# Designing a nanobody against a DUF3253 protein

The target is a DUF3253 domain-containing protein from Sphingomonadaceae.

Target sequence: MTDAKAAILSLLAQRAPDATICPSEVARTIAADWRAEMPVVHAAIDALVGDGLVRLSWKGRPMATRSGPYRIGHPIDR

Starting nanobody, numbered sequentially along the chain: QVQLQESGGGLVQPGGSLRLSCAASGSDSSNSVMGWYRQAPGKQREPVAISLLRGGTRYAEPVKGRFTISRDNAQNKVYLQMNSLKPEDTAVYYCWLFDISTLEQSWGQGTQVTVSS

Folding the sequences together gives this model.
């Protein structure tokens, strides 16, 4: 598993069940130059969404595929 | 390497019950998020039930009230109790695990569940 996928799953696993995380938070976990890491994080998110392992949202609204700003959560909400 | 083995699938009539089991090896389930996914013919694999690291559970809407996920960390197992089964529950059911201590995820090979009149 890539560093970005592992970071995403690990952060989600350790947060409260209803918590979401942002992609820059993931990038900061992986790299000191987190802005340069953002494309890698976005690609990892797209793969995890395709596998049904995470769910995307923005301002509380579910998002089926990544488009614009997003937050990352567990694949099933309440 | 984490390896997952599902069991308990089979053929059952509508309204029946099945209990799926998943045995994990090479992992400490007490440090793991675990779940059940399913894939019906011609459809994408979808989440069914998730057992979170600290005890929370989540259920997909079509199965709420009918399915129960549970885990036995002493035996490194996760279970899916499926009650009031419907033909639309017919799918291959997969166990999934992510271990936060090793940063490894794994999928089982799947077990077929068929609900038919």
């Amino acid at each position: 598993m890539t560093d970005a996928k592992a970071a995403i799953l690990s952060l989600l696993a350790q947060r409260a069940p209803d918590a979401t995380i942002c992609p820059s938070e993931v990038a900061r976990t992986i790299a000191a130059d987190w802005r340069a890491e953002m494309p890698v994080v976005h690609a990892a998110i797209d793969a995890l969404v395709g596998d049904g392992l995470v769910r995307l949202s923005w301002k509380g609204r579910p998002m089926a595929t990544r488009s614009g700003p997003y937050r990352i959560g567990h694949p099933i909400d309440r | 390497q984490v390896q997952l083995q599902e069991s308990g699938g089979g053929l059952v009539q509508p309204g029946g019950s099945l209990r799926l089991s998943c045995a994990a090896s090479g992992s400490d389930s007490s440090n793991s998020v675990m779940g059940w996914y399913r894939q019906a013919p011609g459809k994408q694999r979808e989440p069914v039930a998730i057992s979170l690291l600290r005890g929370g559970t989540r259920y997909a809407e079509p199965v709420k009230g009918r399915f129960t996920i549970s885990r036995d960390n002493a035996q490194n197992k996760v279970y899916l109790q499926m009650n009031s089964l419907k033909p639309e529950d017919t799918a291959v059911y997969y166990c999934w695990l992510f271990d936060i201590s090793t940063l490894e995820q794994s999928w089982g090979q799947g077990t077929q569940v068929t609900v038919s009149s």

Every structure and binding effect described here is a computed prediction, not a measurement.

## CDR3 and the target's first helix

Problem: Is predicted binding tighter or looser after F98->Y in the binder?

Solution: Much looser. In the starting design, F98 of CDR3 rests against target M1, A6, L9 and S10. With tyrosine, the model finds no reliable binding arrangement. The added hydroxyl may be hard to accommodate on this largely nonpolar patch. The starting design remains the current lead.

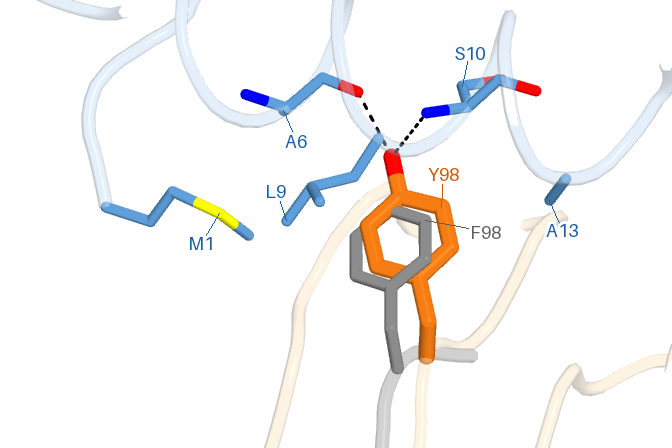
F98->Y beside target M1, A6, L9, S10 and A13, with the old side chain in gray, the new one in orange and target residues in blue. The close-ups each come from a single predicted structure, whose polar contacts are dashed; the description keeps to bonds found in a majority of the models.

Problem: Is Y59->W + F98->Y a neutral change as far as predicted binding goes?

Solution: No, it's strongly detrimental. Binder Y59, in CDR2, only grazes target I76, while F98 covers the helix patch. The double variant has no dependable placement and is dropped. F98->Y causes a large loss by itself, so this step says little about tryptophan at 59.

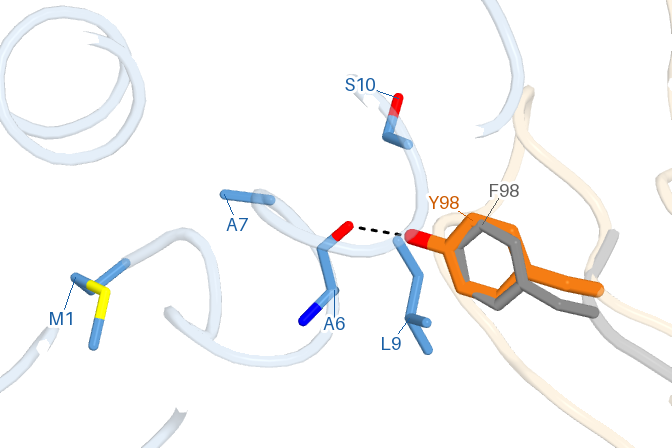
The F98->Y replacement with target M1, A6, A7, L9 and S10.

Problem: Up, down or flat: where does L103->K take predicted binding?

Solution: Far down. Binder L103, in CDR3, just brushes target M1, A6 and S10, yet the lysine variant cannot be docked with confidence. Such light contacts don't explain the size of the loss, though a charge beside the nonpolar patch may be unwelcome. Leucine stays.

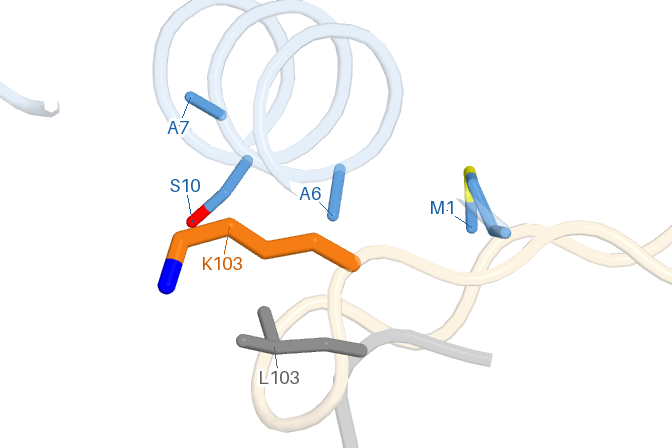
L103->K laid onto the earlier design's pose, near target M1, A6, A7 and S10.

## CDR2 and the target's C-terminal loop

Problem: How does I50->F alter the modelled interaction between binder and target?

Solution: The interaction is greatly diminished. Binder I50 sits against target P75 and I76, a hydrophobic stretch of loop. Phenylalanine is hydrophobic too, but leaves no convincing complex, perhaps because its ring is too bulky for the space. The current lead is unchanged.

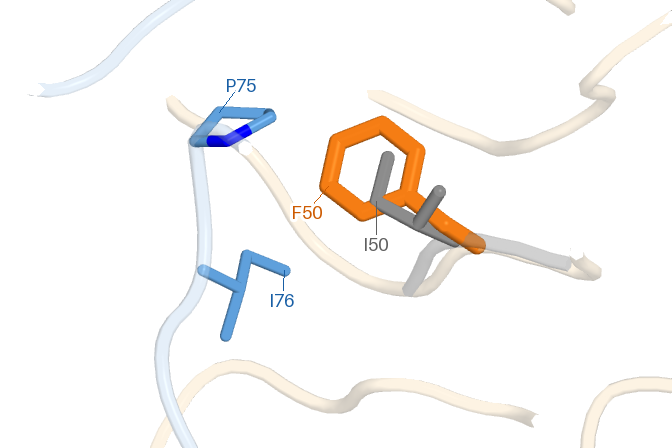
I50->F laid onto the earlier design's pose, with target P75 and I76.

Problem: Would I50->V be expected to compromise the binder's hold on the target?

Solution: Yes, severely. Valine is just one carbon shorter than isoleucine, but the fit against target P75 and I76 gives way to an uncertain placement. With both a larger and a smaller side chain faring badly, the site appears to need a close match in shape. I50 is kept.

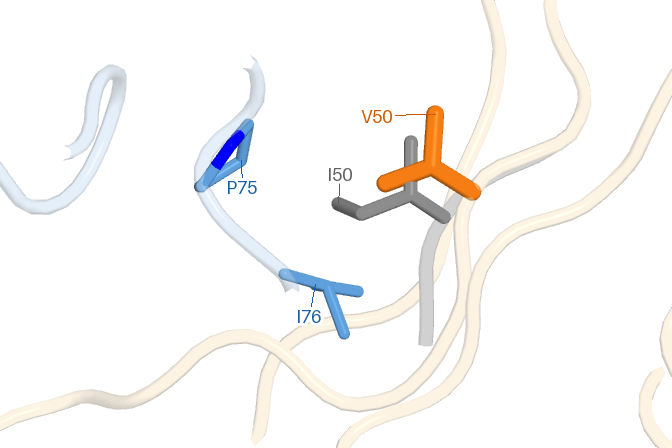
I50->V next to target P75 and I76.

Problem: What is the predicted binding consequence of R58->E?

Solution: Sharply reduced binding. Binder R58, in CDR2, forms a salt bridge with target D18 and lies along target I76 and R78. The glutamate variant has no credible docked structure and is set aside. Reversing the charge plausibly turns attraction to D18 into repulsion.

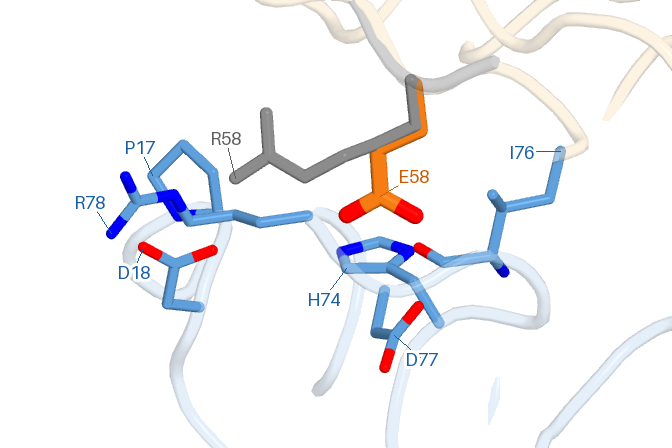
R58->E laid onto the earlier design's pose, among target P17, D18, H74, I76, D77 and R78.

## The base of CDR3

Problem: Does the model give tighter or looser binding after W96->L?

Solution: Far looser. Binder W96 spans target L9 and L53, and with leucine in its place the binder no longer settles reliably. The broad indole ring probably covers both target leucines in a way that a smaller side chain cannot. Tryptophan stays.

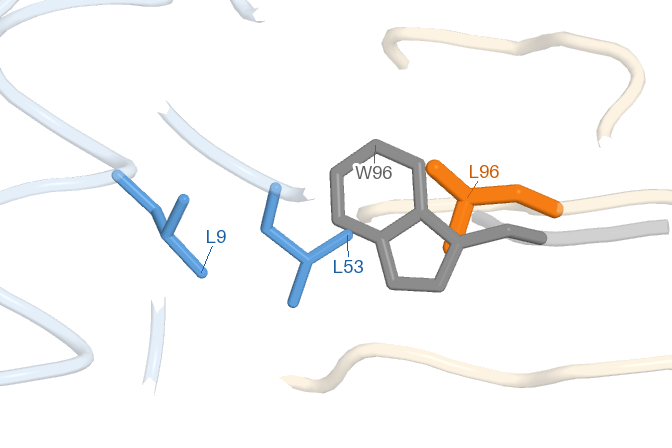
W96->L facing target L9 and L53.

## The far end of CDR2

Problem: Is R58->M neutral for predicted binding?

Solution: Yes, about neutral. Methionine gives up the salt bridge to target D18 and the contact with R78, but keeps I76 and reaches P17 and H74. Elsewhere, binder L53 comes to rest on target A13. New packing seems to make up for the lost charge pair, so that salt bridge looks dispensable. With no clear gain, the starting design is still the current lead.

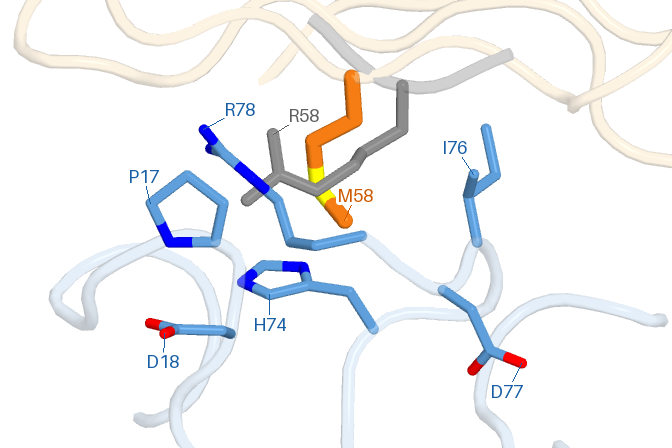
R58->M surrounded by target P17, D18, H74, I76, D77 and R78.

Problem: Does Y59->K move predicted binding up, down or leave it flat?

Solution: Up. Tyrosine at this binder position only skims target I76, and lysine does the same, so the contacts don't account for the gain. The variant becomes the current lead, and K59 is carried forward.

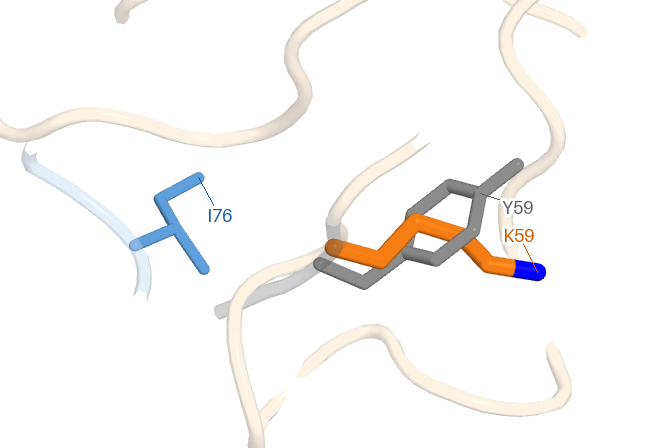
Y59->K alongside target I76.

## CDR3 at the helix face

Problem: What does F98->A do to the computed interaction?

Solution: It diminishes it greatly. In the current lead, binder F98 lies on target A6, L9 and S10. Alanine removes the ring, and no well-defined complex remains. A lone methyl group presumably leaves too much of the helix face uncovered, and F98 is retained.

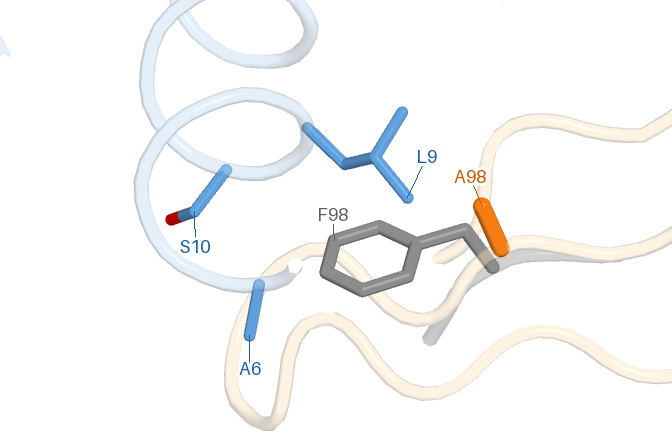
F98->A laid onto the earlier design's pose, opposite target A6, L9 and S10.

## Across the CDR2 loop

Problem: Would L53->V + R54->L likely compromise the modelled hold on the target?

Solution: Yes, it likely weakens the hold. Binder L53 lightly touches target A13, whereas valine makes no lasting contact. Binder R54 leans on target Q14 and hydrogen-bonds to its backbone, whereas leucine hardly meets it. The binder also loses L52's contact with target H74 and R58's salt bridge with target D18. Shorter side chains may let the loop slip, but the two effects can't be separated. Neither replacement is kept.

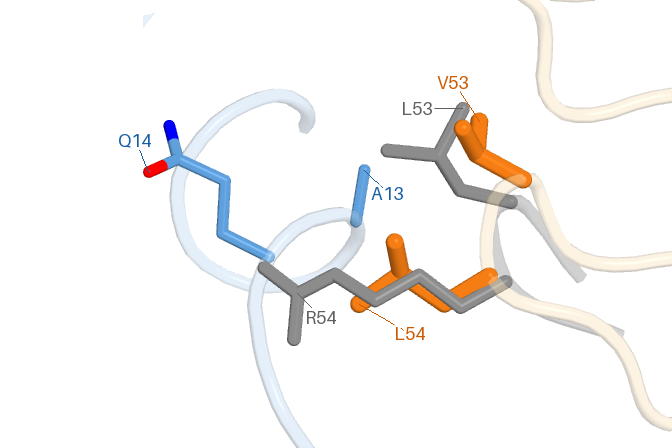
L53->V + R54->L near target A13 and Q14.

Problem: In short, what does R58->Y mean for predicted binding?

Solution: Greatly reduced binding. In the current lead, binder R58 pairs with target D18, hydrogen-bonds to the backbone of P17 and runs along I76, D77 and R78. Tyrosine yields no trustworthy arrangement. Since methionine is tolerated, the stiff, wide ring is a likelier culprit than the missing charge. The current lead stands.

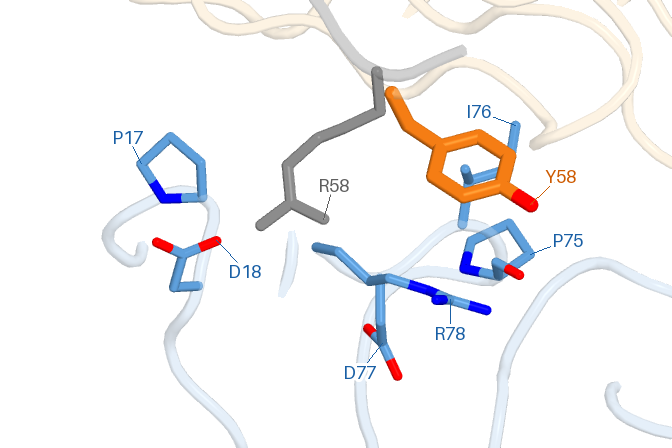
R58->Y laid onto the earlier design's pose, with target P17, D18, P75, I76, D77 and R78.

## CDR3 against A6, L9 and S10 of the target

Problem: Should we expect tighter or looser binding after F98->W?

Solution: Much looser. Phenylalanine fits against target A6, L9 and S10, but the larger tryptophan leaves the binder's position unresolved. Taken with tyrosine and alanine, this suggests that the patch suits a plain phenyl ring, with little tolerance for adding or removing bulk. F98 stays.

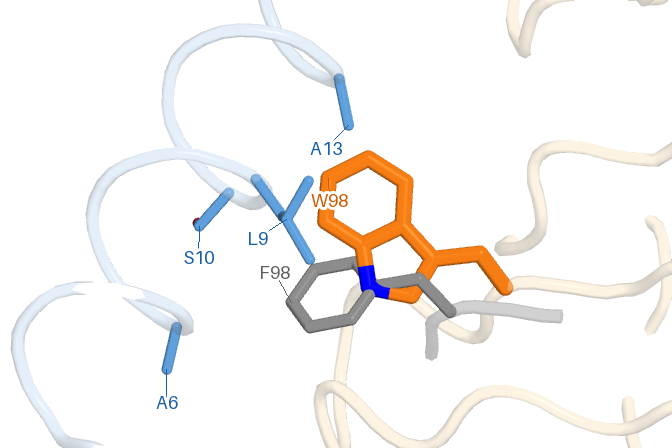
F98->W beside target A6, L9, S10 and A13.

## CDR2 around the target's P17

Problem: Is R54->K a neutral change for modelled binding?

Solution: No, it's beneficial. Lysine loses arginine's hydrogen bond to the backbone of target Q14, but still lies against that residue and now also reaches P17. Binder L53 gains a firmer contact with target A13. The slimmer side chain may let the loop sit more snugly while keeping its length and charge. This variant, with K54 and K59, becomes the current lead.

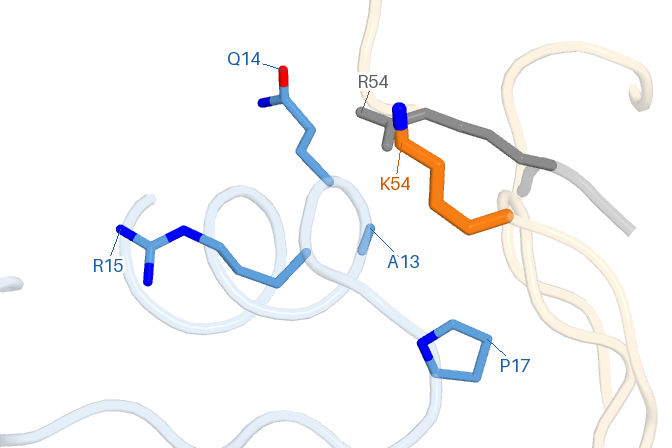
R54->K with target A13, Q14, R15 and P17.

Problem: Is predicted binding up, down or flat with L52->F + G55->R?

Solution: Down, by a wide margin. Binder L52 nestles against target P17 and H74, while G55 just skirts P17. With both enlarged, the model cannot place the binder with confidence. Crowding near P17 or the loss of glycine's flexibility could be responsible, but neither replacement is tested alone. Both are discarded.

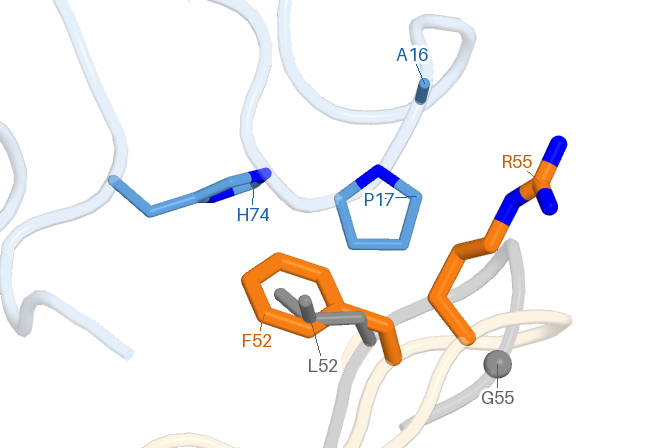
L52->F + G55->R laid onto the earlier design's pose, near target A16, P17 and H74.

Problem: How does G56->D + R58->L change the predicted interaction?

Solution: The interaction is enhanced. Binder G56 has no consistent target contact, but aspartate meets P17 and forms a salt bridge with R78. Binder R58 pairs with target D18, yet also holds its positive charge close to target R78. Leucine removes both the pairing and that like-charge approach, and lies against H74, I76, D77 and R78.

Elsewhere, binder I50 gains contact with target I76, and the backbone of K59 hydrogen-bonds to that of target D77. Binder L52 loses target H74, and binder K54 and I100 lose target Q14. Better charge matching around R78 is a plausible reason for the gain, though neither replacement can be credited alone. Both enter the current lead.

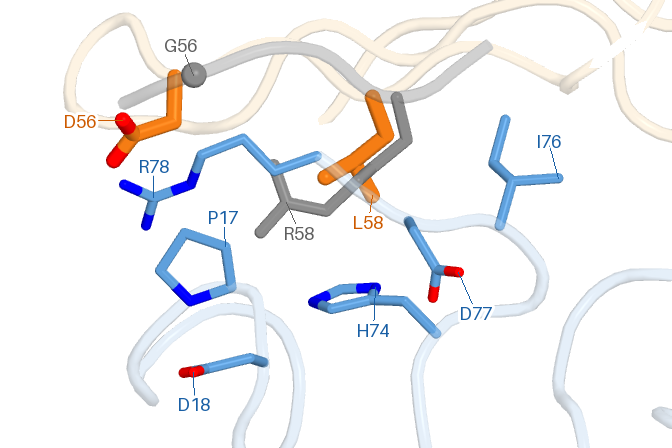
G56->D + R58->L among target P17, D18, H74, I76, D77 and R78.

## The whole interface

The best design carries R54->K + G56->D + R58->L + Y59->K. Its predicted binding is far better than that of the starting nanobody, and its interface is modelled with confidence.

Final sequence: QVQLQESGGGLVQPGGSLRLSCAASGSDSSNSVMGWYRQAPGKQREPVAISLLKGDTLKAEPVKGRFTISRDNAQNKVYLQMNSLKPEDTAVYYCWLFDISTLEQSWGQGTQVTVSS

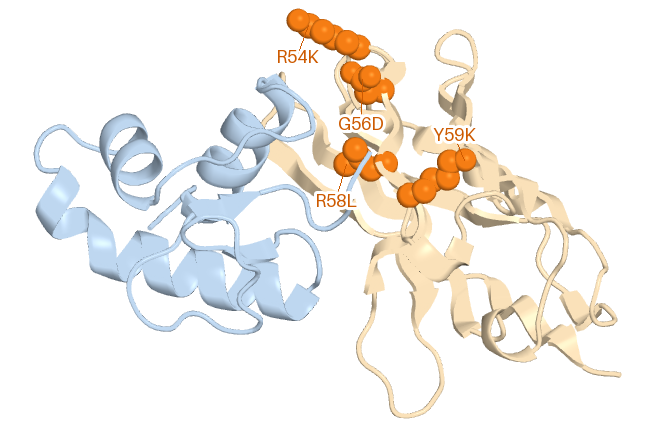
The final complex, with the target in pale blue, the binder in pale orange and side chains that differ from the start as orange spheres.

## What this target wants from a binder

The predictions favor a closely fitted hydrophobic core: binder F98 on target A6, L9 and S10, W96 across target L9 and L53, and I50 on target P75 and I76. Every replacement tried at these binder positions causes a large predicted loss. Around them, framework Y37 and W107 meet target L53, P47 meets target P75 and I76, and K64 hydrogen-bonds to the backbone of target R78. Binder V33 and L53 cover target A13, and L52 touches target P17.

The room for improvement appears in CDR2. The models prefer lysine at 54 and 59, although the contacts leave the benefit at 59 unexplained. They also favor aspartate at 56 together with leucine at 58, which offers target R78 an opposite charge and a nonpolar neighbor.

The predictions argue against resizing the core side chains, putting glutamate or tyrosine at 58, or placing lysine at 103. They also disfavor shortening binder 53 and 54 together, or enlarging 52 and 55 together.